Engineer: How does an antibody grip a surface where aromatic and aliphatic side chains lie among acids, bases and exposed backbone? That is the problem at this site, formed mostly by strands and loops of a lipocalin family protein from Edaphocola.

The target sequence is: MNRMKMMTVACALLLSSCGGTDTEDADTIEIPVEHKAVVTPELLMGDWVEPNPIDADELQGIELLKDGKAKSINMETLQYANWYITEGKLALVVKSIGIHTSSIDTLIYTVERLTDKEMILKDRDVTISYTKQ

The starting antibody Fv is: VH: EVQLVESGGGLVQPGGSLRLSCAASGFSIIYYPIHWVRQAPGKGLEWVASIIVAAGKTYYADSVKGRFTISADTSKNTAYLQMNSLRAEDTAVYYCAREEDDGFSYWGQGTLVTVSS VL: DIQMTQSPSSLSASVGDRVTITCRASQRLSDDSTLAWYQQKPGKAPKLLIYSYDELASGVPSRFSGSRSGTDFTLTISSLQPEDFATYYCQQVNLKGGSTFGQGTKVEIK

The predicted pose of the binder on its target:
């Protein structure tokens, strides 16, 4: 599915007949392929924050540091350690801390948007919108 | 421009050792996985090993586990494949490769390793 | 560990023929995996043709296409050209590590 950004893409996505224009006979109409963001280490590095989902007065997020290092911002159970780029996606190595155990996993996110101020990550049904501090 | 250049191949006796180099330019190996793929004469491609420098992770094919070690020197932007206890069946052209999008888009030209008495 | 089995091992075809090469995974690929196709000519490194199951790599002619059905993956050349005589490989790529190639399919002139 190549249809993102609720603004424009939603109309094209939901409407195999959006305004009746792109019905099969639309000769050159191209359903916009959602272009993946250009993902580079230079654009990724920084402090990325979002409102805490439980307490919107608190910020939480990820520091993406030089040399593939990462740190969590105001998160106790998810401790980011490293990041890298694989297949144009952001991979985050994270330590999850439980009651009597901890685990290390790699979370892989499609980068839907990446600018000097915004980063939108997606994994299936989960979308996370970060602002760079 | 992204480039990968392998070196270090040659003739070696069974049981011997050899170290291959994969010098990268146009990108930093810290942020992108590097892969080794080999091809025996007249045979198909076989993935050998991968390194994810940022995560400190290495992966090996079963055929080489315990004998080969992949590593990197980030100051030289170079990955290495240390091959020990070499066998005749390790004879191959060895390529290094990097992903772009969902495939190995960048390959070196390969370096030949011949394991023979 | 996923095995990729290609068929046929080799085939002979004429310029203009439609060619189909199949790759079968030993189990369903996870969400962290993808599939790619490569062309290789003698003495050369492999060249990426298809990534993400069915996406054409940059500069690859539109006569090449990929498709998937369950654990079966197909590379199709709609009208074989003289420069398409080569060996073709599928590859399962795992985003968290590891990779597996099929054994290859040699396409020869009839």
């Amino acid at each position: 599915m190549n249809r993102m950004k609720m603004m424009t893409v939603a109309c094209a996505l939901l409407l195999s007949s959006c305004g009746g224009t792109d019905t099969e006979d639309a000769d050159t109409i191209e359903i916009p392929v959602e272009h993946k963001a250009v993902v580079t280490p230079e654009l990724l590095m920084g402090d990325w924050v979002e409102p805490n989902p439980i307490d919107a007065d608190e910020l939480q997020g990820i520091e993406l540091l030089k040399d593939g290092k990462a740190k969590s911002i105001n998160m106790e159970t998810l401790q980011y350690a490293n990041w890298y780029i694989t297949e144009g996606k952001l991979a985050l190595v994270v330590k999850s801390i439980g009651i009597h155990t901890s685990s290390i996993d790699t979370l892989i996110y499609t980068v839907e948007r990446l600018t000097d101020k915004e980063m939108i990550l997606k994994d299936r049904d989960v979308t996370i919108s970060y602002t760079k501090q | 421009e992204v480039q990968l250049v392998e070196s270090g191949g040659g003739l070696v006796q069974p049981g011997g050792s050899l170290r291959l180099s994969c010098a990268a330019s146009g990108f930093s190996i810290i942020y992108y996985p590097i892969h080794w793929v080999r091809q025996a004469p007249g045979k198909g491609l076989e993935w050998v090993a991968s390194i994810i420098v940022a995560a400190g992770k290495t992966y090996y094919a079963d055929s080489v586990k315990g004998r080969f070690t992949i590593s990197a020197d980030t100051s030289k932007n170079t990955a290495y494949l240390q091959m020990n206890s070499l066998r005749a069946e390790d004879t191959a052209v060895y390529y290094c490769a990097r992903e772009e999008d969902d495939g190995f888009s960048y390959w070196g030209q390969g370096t030949l390793v011949t394991v023979s008495s | 560990d996923i095995q990729m089995t290609q068929s046929p091992s080799s085939l002979s075809a004429s310029v203009g023929d439609r060619v189909t090469i199949t790759c079968r995974a030993s189990q369903r690929l996870s969400d962290d995996s993808t599939l790619a196709w490569y062309q290789q000519k003698p003495g050369k490194a492999p060249k990426l043709l298809i990534y993400s199951y069915d996406e054409l790599a940059s500069g690859v002619p539109s006569r090449f296409s990929g498709s998937r059905s369950g654990t079966d993956f197909t590379l199709t050349i709609s009208s074989l050209q003289p420069e398409d005589f080569a060996t073709y490989y599928c590859q399962q790529v795992n985003l968290k590590g590891g990779s597996t190639f099929g054994q290859g399919t040699k396409v020869e002139i009839k």

Analyst: The structures and their effects on binding are computed, not measured, and may be mistaken. H: and L: mark the antibody's heavy and light chains, and residues without a prefix belong to the target. Numbering is sequential along each chain.

Engineer: In CDR-L3, L:Lys96 forms a salt bridge with Asp105, hydrogen-bonds to the Thr106 backbone and rests against Thr106 and Ile108. Does L:Lys96Glu help or harm binding?

Analyst: It harms predicted binding. The glutamate keeps no lasting contact, probably because reversing the charge turns attraction to Asp105 into repulsion.

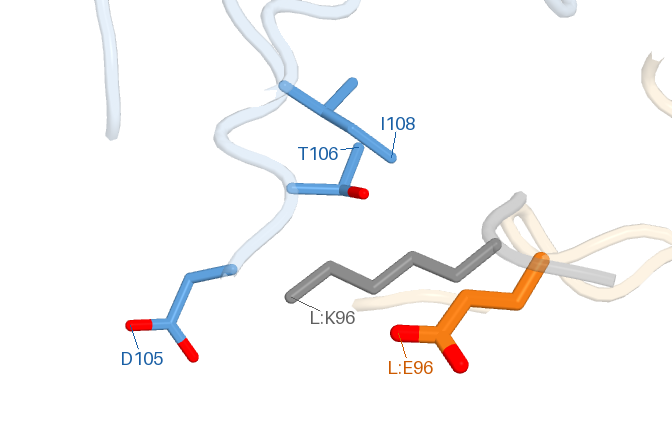
L:Lys96Glu beside Asp105, Thr106 and Ile108, with the old side chain gray, the new one orange and target residues blue. Each close-up shows one of several predicted models, with close polar atoms joined by dashes; the text follows the consensus of the predictions, so the two can differ.

Engineer: In CDR-H1, H:Tyr31 lies against Pro41, Asp67 and Trp83, hydrogen-bonds to the Asp67 backbone and pairs backbones with Ile85. Does the antibody attach better after H:Tyr31Leu?

Analyst: No, it is predicted to attach far less well, and no reliable bound arrangement emerges. Leucine lacks both the aromatic ring and the hydroxyl, which likely anchor this loop.

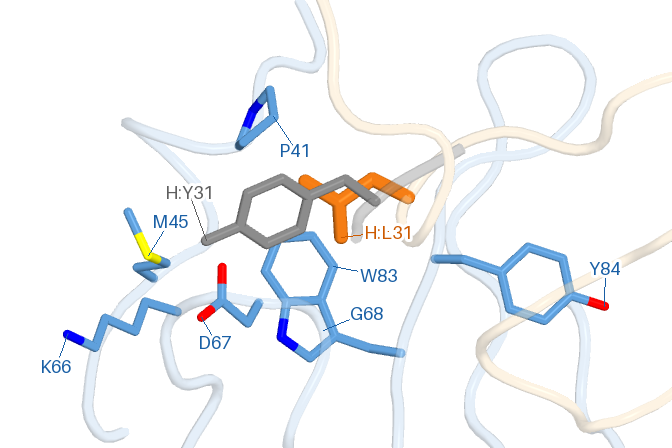
H:Tyr31Leu with nearby Pro41, Asp67 and Trp83.

Engineer: L:Leu95, in CDR-L3, touches Glu87 and Ile108. Is L:Leu95Met good or bad news?

Analyst: Neither, as predicted binding stays about the same. Methionine reaches both residues, suggesting that another long nonpolar side chain can do this job. The leucine stays.

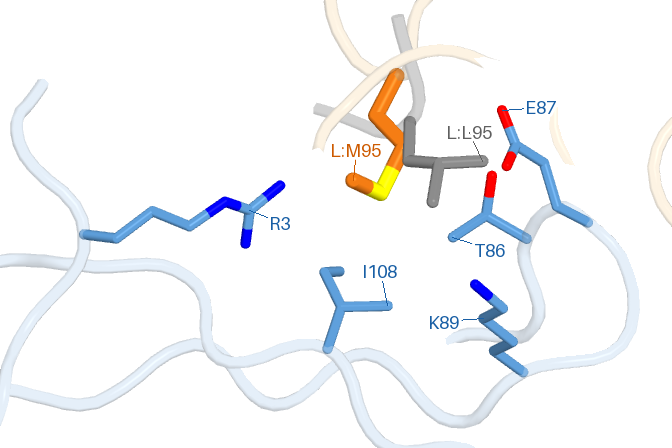
L:Leu95Met near Glu87, Lys89 and Ile108.

Engineer: H:Ile30 in CDR-H1 contacts Asp67, H:Asp101 in CDR-H3 grazes Glu87 and Gly88, and L:Lys96 pairs with Asp105. Does combining H:Ile30Leu, H:Asp101Asn and L:Lys96Glu enhance binding?

Analyst: No, it greatly reduces predicted binding and leaves the antibody's placement uncertain. L:Lys96Glu is harmful alone and probably contributes, but the effects of the other substitutions cannot be separated.

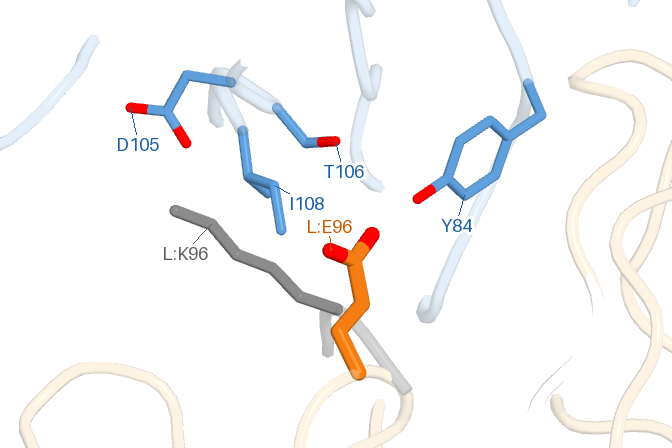
L:Lys96Glu overlaid on the earlier design's pose, near Asp105, Thr106 and Ile108.

Engineer: H:Tyr32 in CDR-H1 leans on Ile85. By your best estimate, does H:Tyr32Phe strengthen, weaken or preserve binding?

Analyst: It weakens binding, by this prediction. Phenylalanine still meets Ile85, so the contacts do not explain why losing the hydroxyl matters.

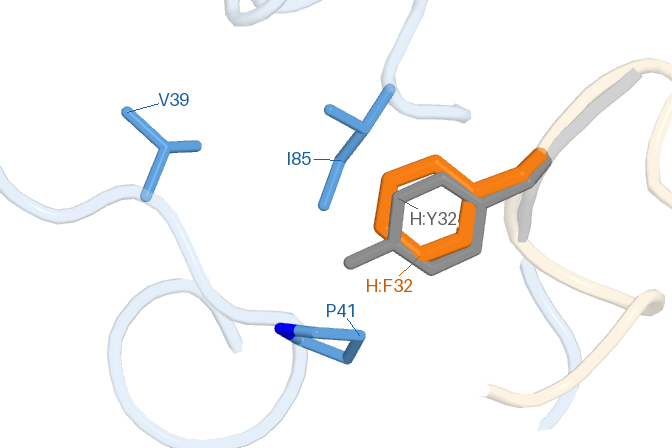
H:Tyr32Phe with Val39, Pro41 and Ile85.

Engineer: H:Tyr31 sits against Pro41, Asp67 and Trp83, while H:Gly103 in CDR-H3 and L:Val93 in CDR-L3 just brush Glu87. How does a mutant with H:Tyr31Ile, H:Gly103Trp and L:Val93Ser compare with the best design so far?

Analyst: It is predicted to bind far more weakly, with no dependable binding geometry. Losing the tyrosine may be enough, as with leucine there, though the other substitutions could also contribute.

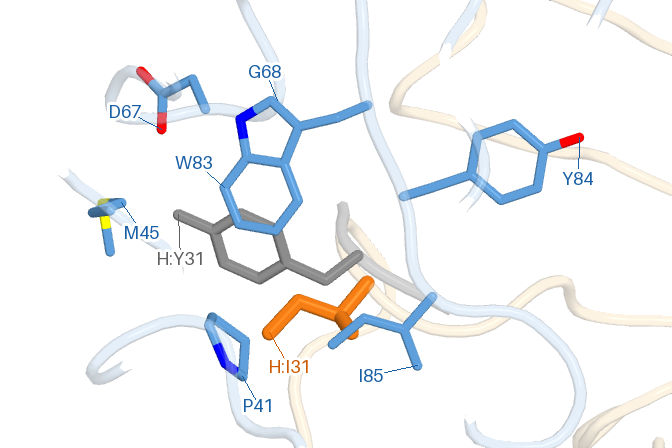
H:Tyr31Ile overlaid on the earlier design's pose, near Pro41, Asp67 and Trp83.

Engineer: H:Pro33 in CDR-H1 rests on Tyr84. Does H:Pro33Gln help or harm?

Analyst: It harms predicted binding badly. Glutamine only skims Ile85 and Thr86, and H:Ala55 also loses its contact with Tyr84. Proline's compact ring probably fits the aromatic surface while holding the loop in shape.

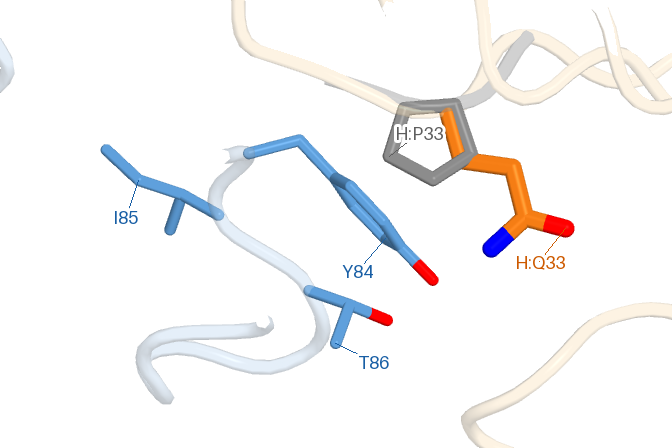
H:Pro33Gln beside Tyr84, Ile85 and Thr86.

Engineer: H:Pro33 meets Tyr84, the backbone of H:Ala54 in CDR-H2 hydrogen-bonds to Asn82, and L:Lys96 engages Asp105, Thr106 and Ile108. Does the antibody attach better with H:Pro33Ile, H:Ala54Thr and L:Lys96Trp?

Analyst: No, it is expected to attach much less well, and its position on the target is unresolved. Losing the proline and the positive charge are plausible causes, but no substitution is isolated here.

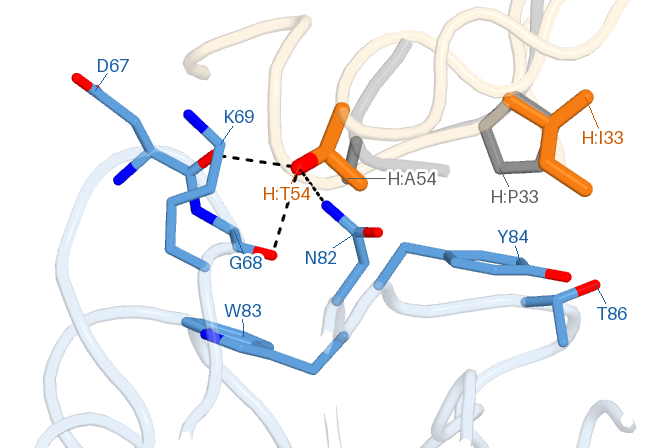
H:Ala54Thr and H:Pro33Ile near Asn82, Trp83, Tyr84 and Thr86.

Engineer: H:Asp101 makes only glancing contact with Glu87 and Gly88. Is H:Asp101Thr good or bad news?

Analyst: Good news for predicted binding, and this becomes the best design so far. Threonine itself only grazes Ile85 and Gly88. Around Glu87, L:Thr34 gains contact and H:Asp102 loses it, although acidic H:Glu100 now lies close. The benefit may come from carrying less negative charge near Glu87.

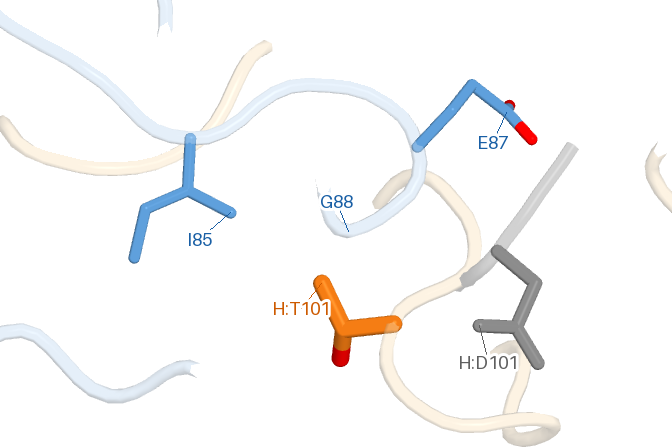
H:Asp101Thr with Ile85, Glu87 and Gly88.

Engineer: On that background, L:Leu95 still touches Glu87 and Ile108. Does L:Leu95Val enhance binding?

Analyst: No, it sharply reduces predicted binding. Valine keeps Glu87 but misses Ile108, L:Lys96 loses its hydrogen bond to Thr106, and L:Thr34 leaves Glu87. Since methionine is tolerated, valine is probably too short.

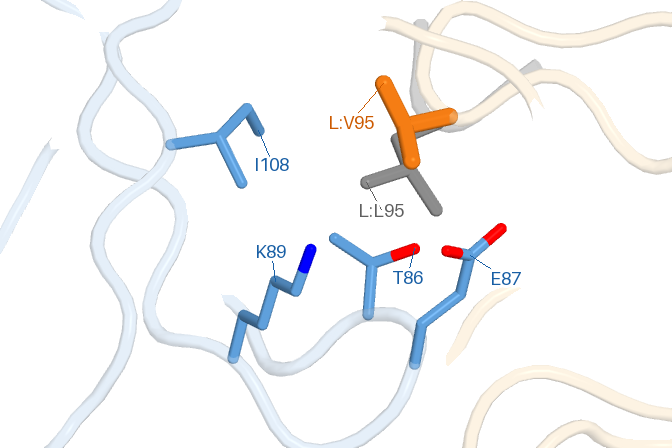
L:Leu95Val near Glu87, Lys89 and Ile108.

Engineer: H:Thr101 lightly touches Ile85 and Gly88. Would you estimate that H:Thr101Ser strengthens, weakens or preserves binding?

Analyst: It roughly preserves it, by this prediction. Serine brushes only Gly88, suggesting that removing the aspartate matters more than adding threonine's methyl group. Threonine is retained.

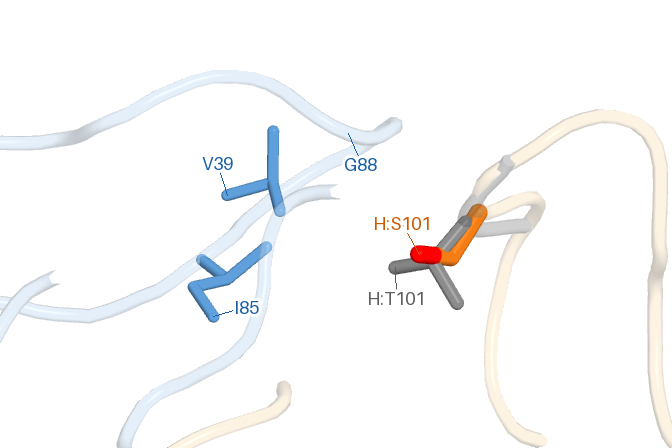
H:Thr101Ser with Val39, Ile85 and Gly88.

Engineer: In CDR-H3, H:Glu99 and H:Glu100 both lie near the like-charged Glu87. The former hydrogen-bonds to Thr86 and the Glu87 backbone, and the latter pairs backbones with Gly88. L:Lys96 now contacts Thr106 and Ile108. How does a mutant with H:Glu99Tyr, H:Glu100Tyr and L:Lys96Arg compare with the best design so far?

Analyst: It is predicted to bind more tightly, and all three substitutions carry forward. H:Tyr100 lies against Glu87, while H:Tyr99 only grazes it and gives up the old hydrogen bonds. L:Arg96 keeps the bond to the Thr106 backbone but loses Ile108. Relief of repulsion is a plausible reason, though no single substitution can take the credit.

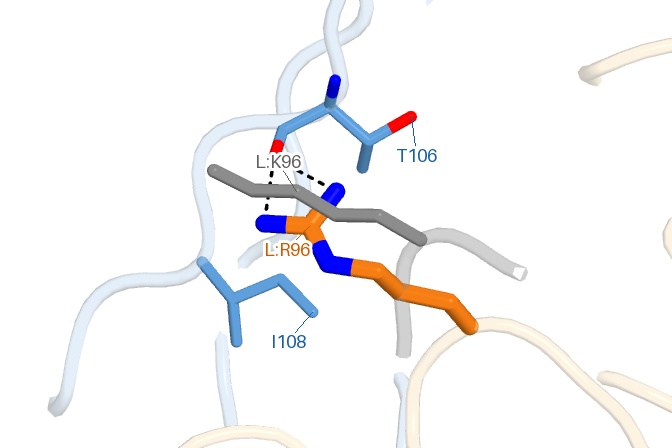
L:Lys96Arg beside Thr106 and Ile108.

Engineer: H:Tyr31 now contacts Pro41, Asp67, Gly68 and Trp83, H:Ala55 in CDR-H2 meets Tyr84, and L:Leu95 touches Glu87, Lys89 and Ile108. Do H:Tyr31Leu, H:Ala55Lys and L:Leu95Arg together help or harm?

Analyst: They harm predicted binding severely, leaving no trustworthy picture of the complex. H:Tyr31Leu has a similar effect alone, so this says little about the two added positive charges.

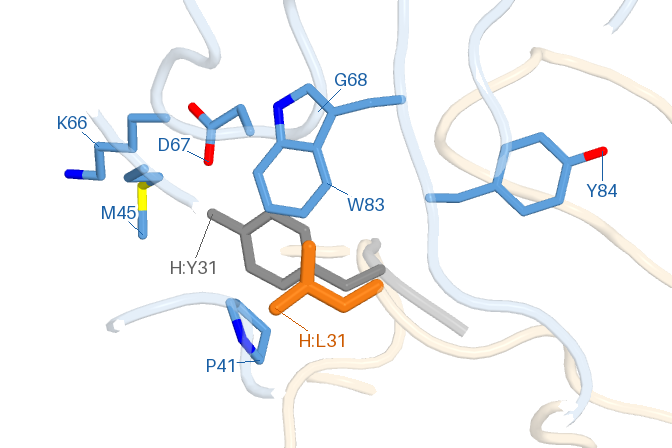
H:Tyr31Leu overlaid on the earlier design's pose, near Pro41, Asp67, Gly68 and Trp83.

Engineer: H:Phe104 in CDR-H3 has no consistent contact with the target. Does the antibody attach better after H:Phe104Tyr?

Analyst: No, it is predicted to attach about as before. L:Arg96 picks up Ile108, but the tyrosine makes no stable contact, so its hydroxyl probably has little to offer. Phenylalanine stays.

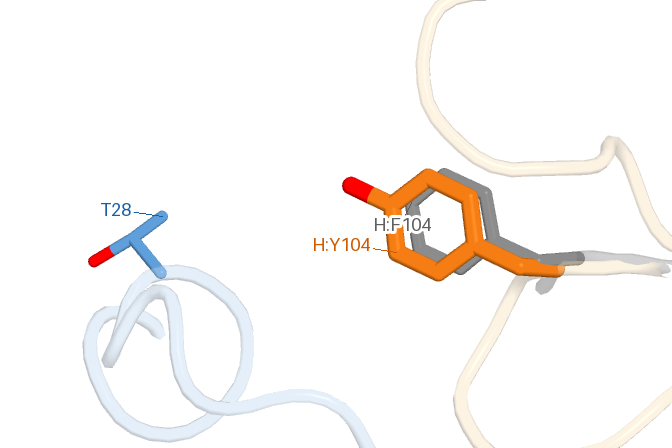
H:Phe104Tyr with the target's Thr28.

Engineer: H:Asp102, also in CDR-H3, now skims Val38 and Val39. Is H:Asp102Asn good or bad news?

Analyst: Good news for predicted binding, and it is kept. Asparagine settles against both valines and hydrogen-bonds to the Val39 backbone. H:Tyr99 also closes on Glu87, and L:Arg96 forms a salt bridge with Asp105. A neutral amide is likely easier to bury beside valines, and it can donate a hydrogen bond where a carboxylate cannot.

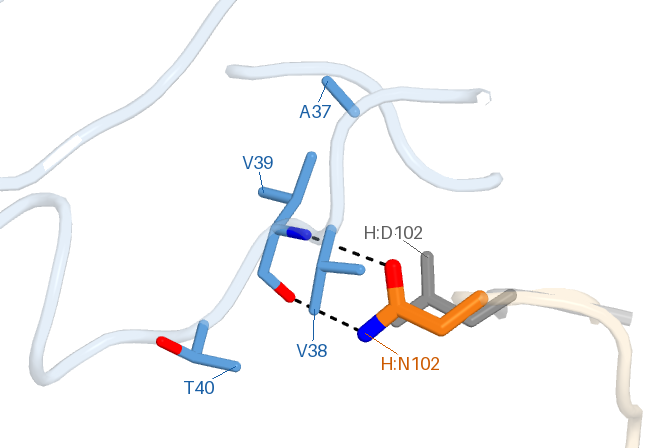
H:Asp102Asn alongside Ala37, Val38, Val39 and Thr40.

Engineer: Which design is best overall?

Analyst: The one carrying H:Glu99Tyr, H:Glu100Tyr, H:Asp101Thr, H:Asp102Asn and L:Lys96Arg. It is predicted to bind far better than the start, with a confidently modelled interface.

Its sequence is: VH: EVQLVESGGGLVQPGGSLRLSCAASGFSIIYYPIHWVRQAPGKGLEWVASIIVAAGKTYYADSVKGRFTISADTSKNTAYLQMNSLRAEDTAVYYCARYYTNGFSYWGQGTLVTVSS VL: DIQMTQSPSSLSASVGDRVTITCRASQRLSDDSTLAWYQQKPGKAPKLLIYSYDELASGVPSRFSGSRSGTDFTLTISSLQPEDFATYYCQQVNLRGGSTFGQGTKVEIK

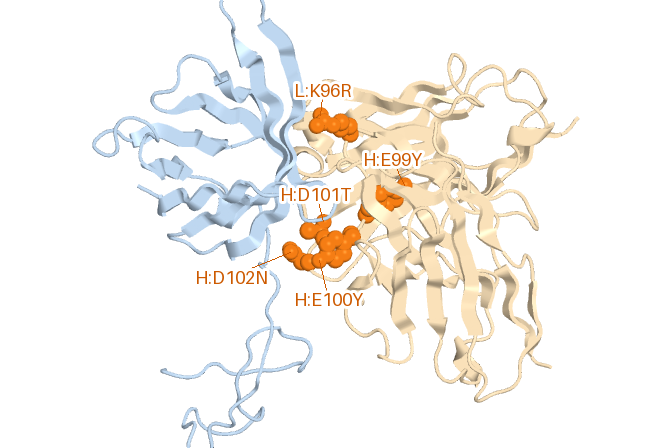
The whole final complex, with the target pale blue, the binder pale orange and side chains that differ from the start as orange spheres.

Engineer: What does this target want from a binder?

Analyst: The predictions favor a preserved CDR-H1, with H:Tyr31 against Pro41, Asp67 and Trp83, H:Tyr32 on Ile85, and H:Pro33 on Tyr84, which CDR-H2 also covers. In CDR-L3, they favor a nonpolar side chain at L:95 long enough to reach Ile108, either leucine or methionine, and a positive one at L:96 near Asp105 and Thr106.

For CDR-H3, they favor neutral residues: tyrosines at H:99 and H:100 beside Glu87, supported only in combination with L:Arg96, threonine or serine at H:101, and asparagine at H:102 facing the Val39 backbone. Acids still have a place opposite bases, as in the modelled salt bridges of L:Asp31 with Arg124 and L:Glu55 with Lys36. The changes to avoid are replacing the CDR-H1 tyrosines or proline, shortening L:Leu95, and placing negative charge near Glu87 or Asp105.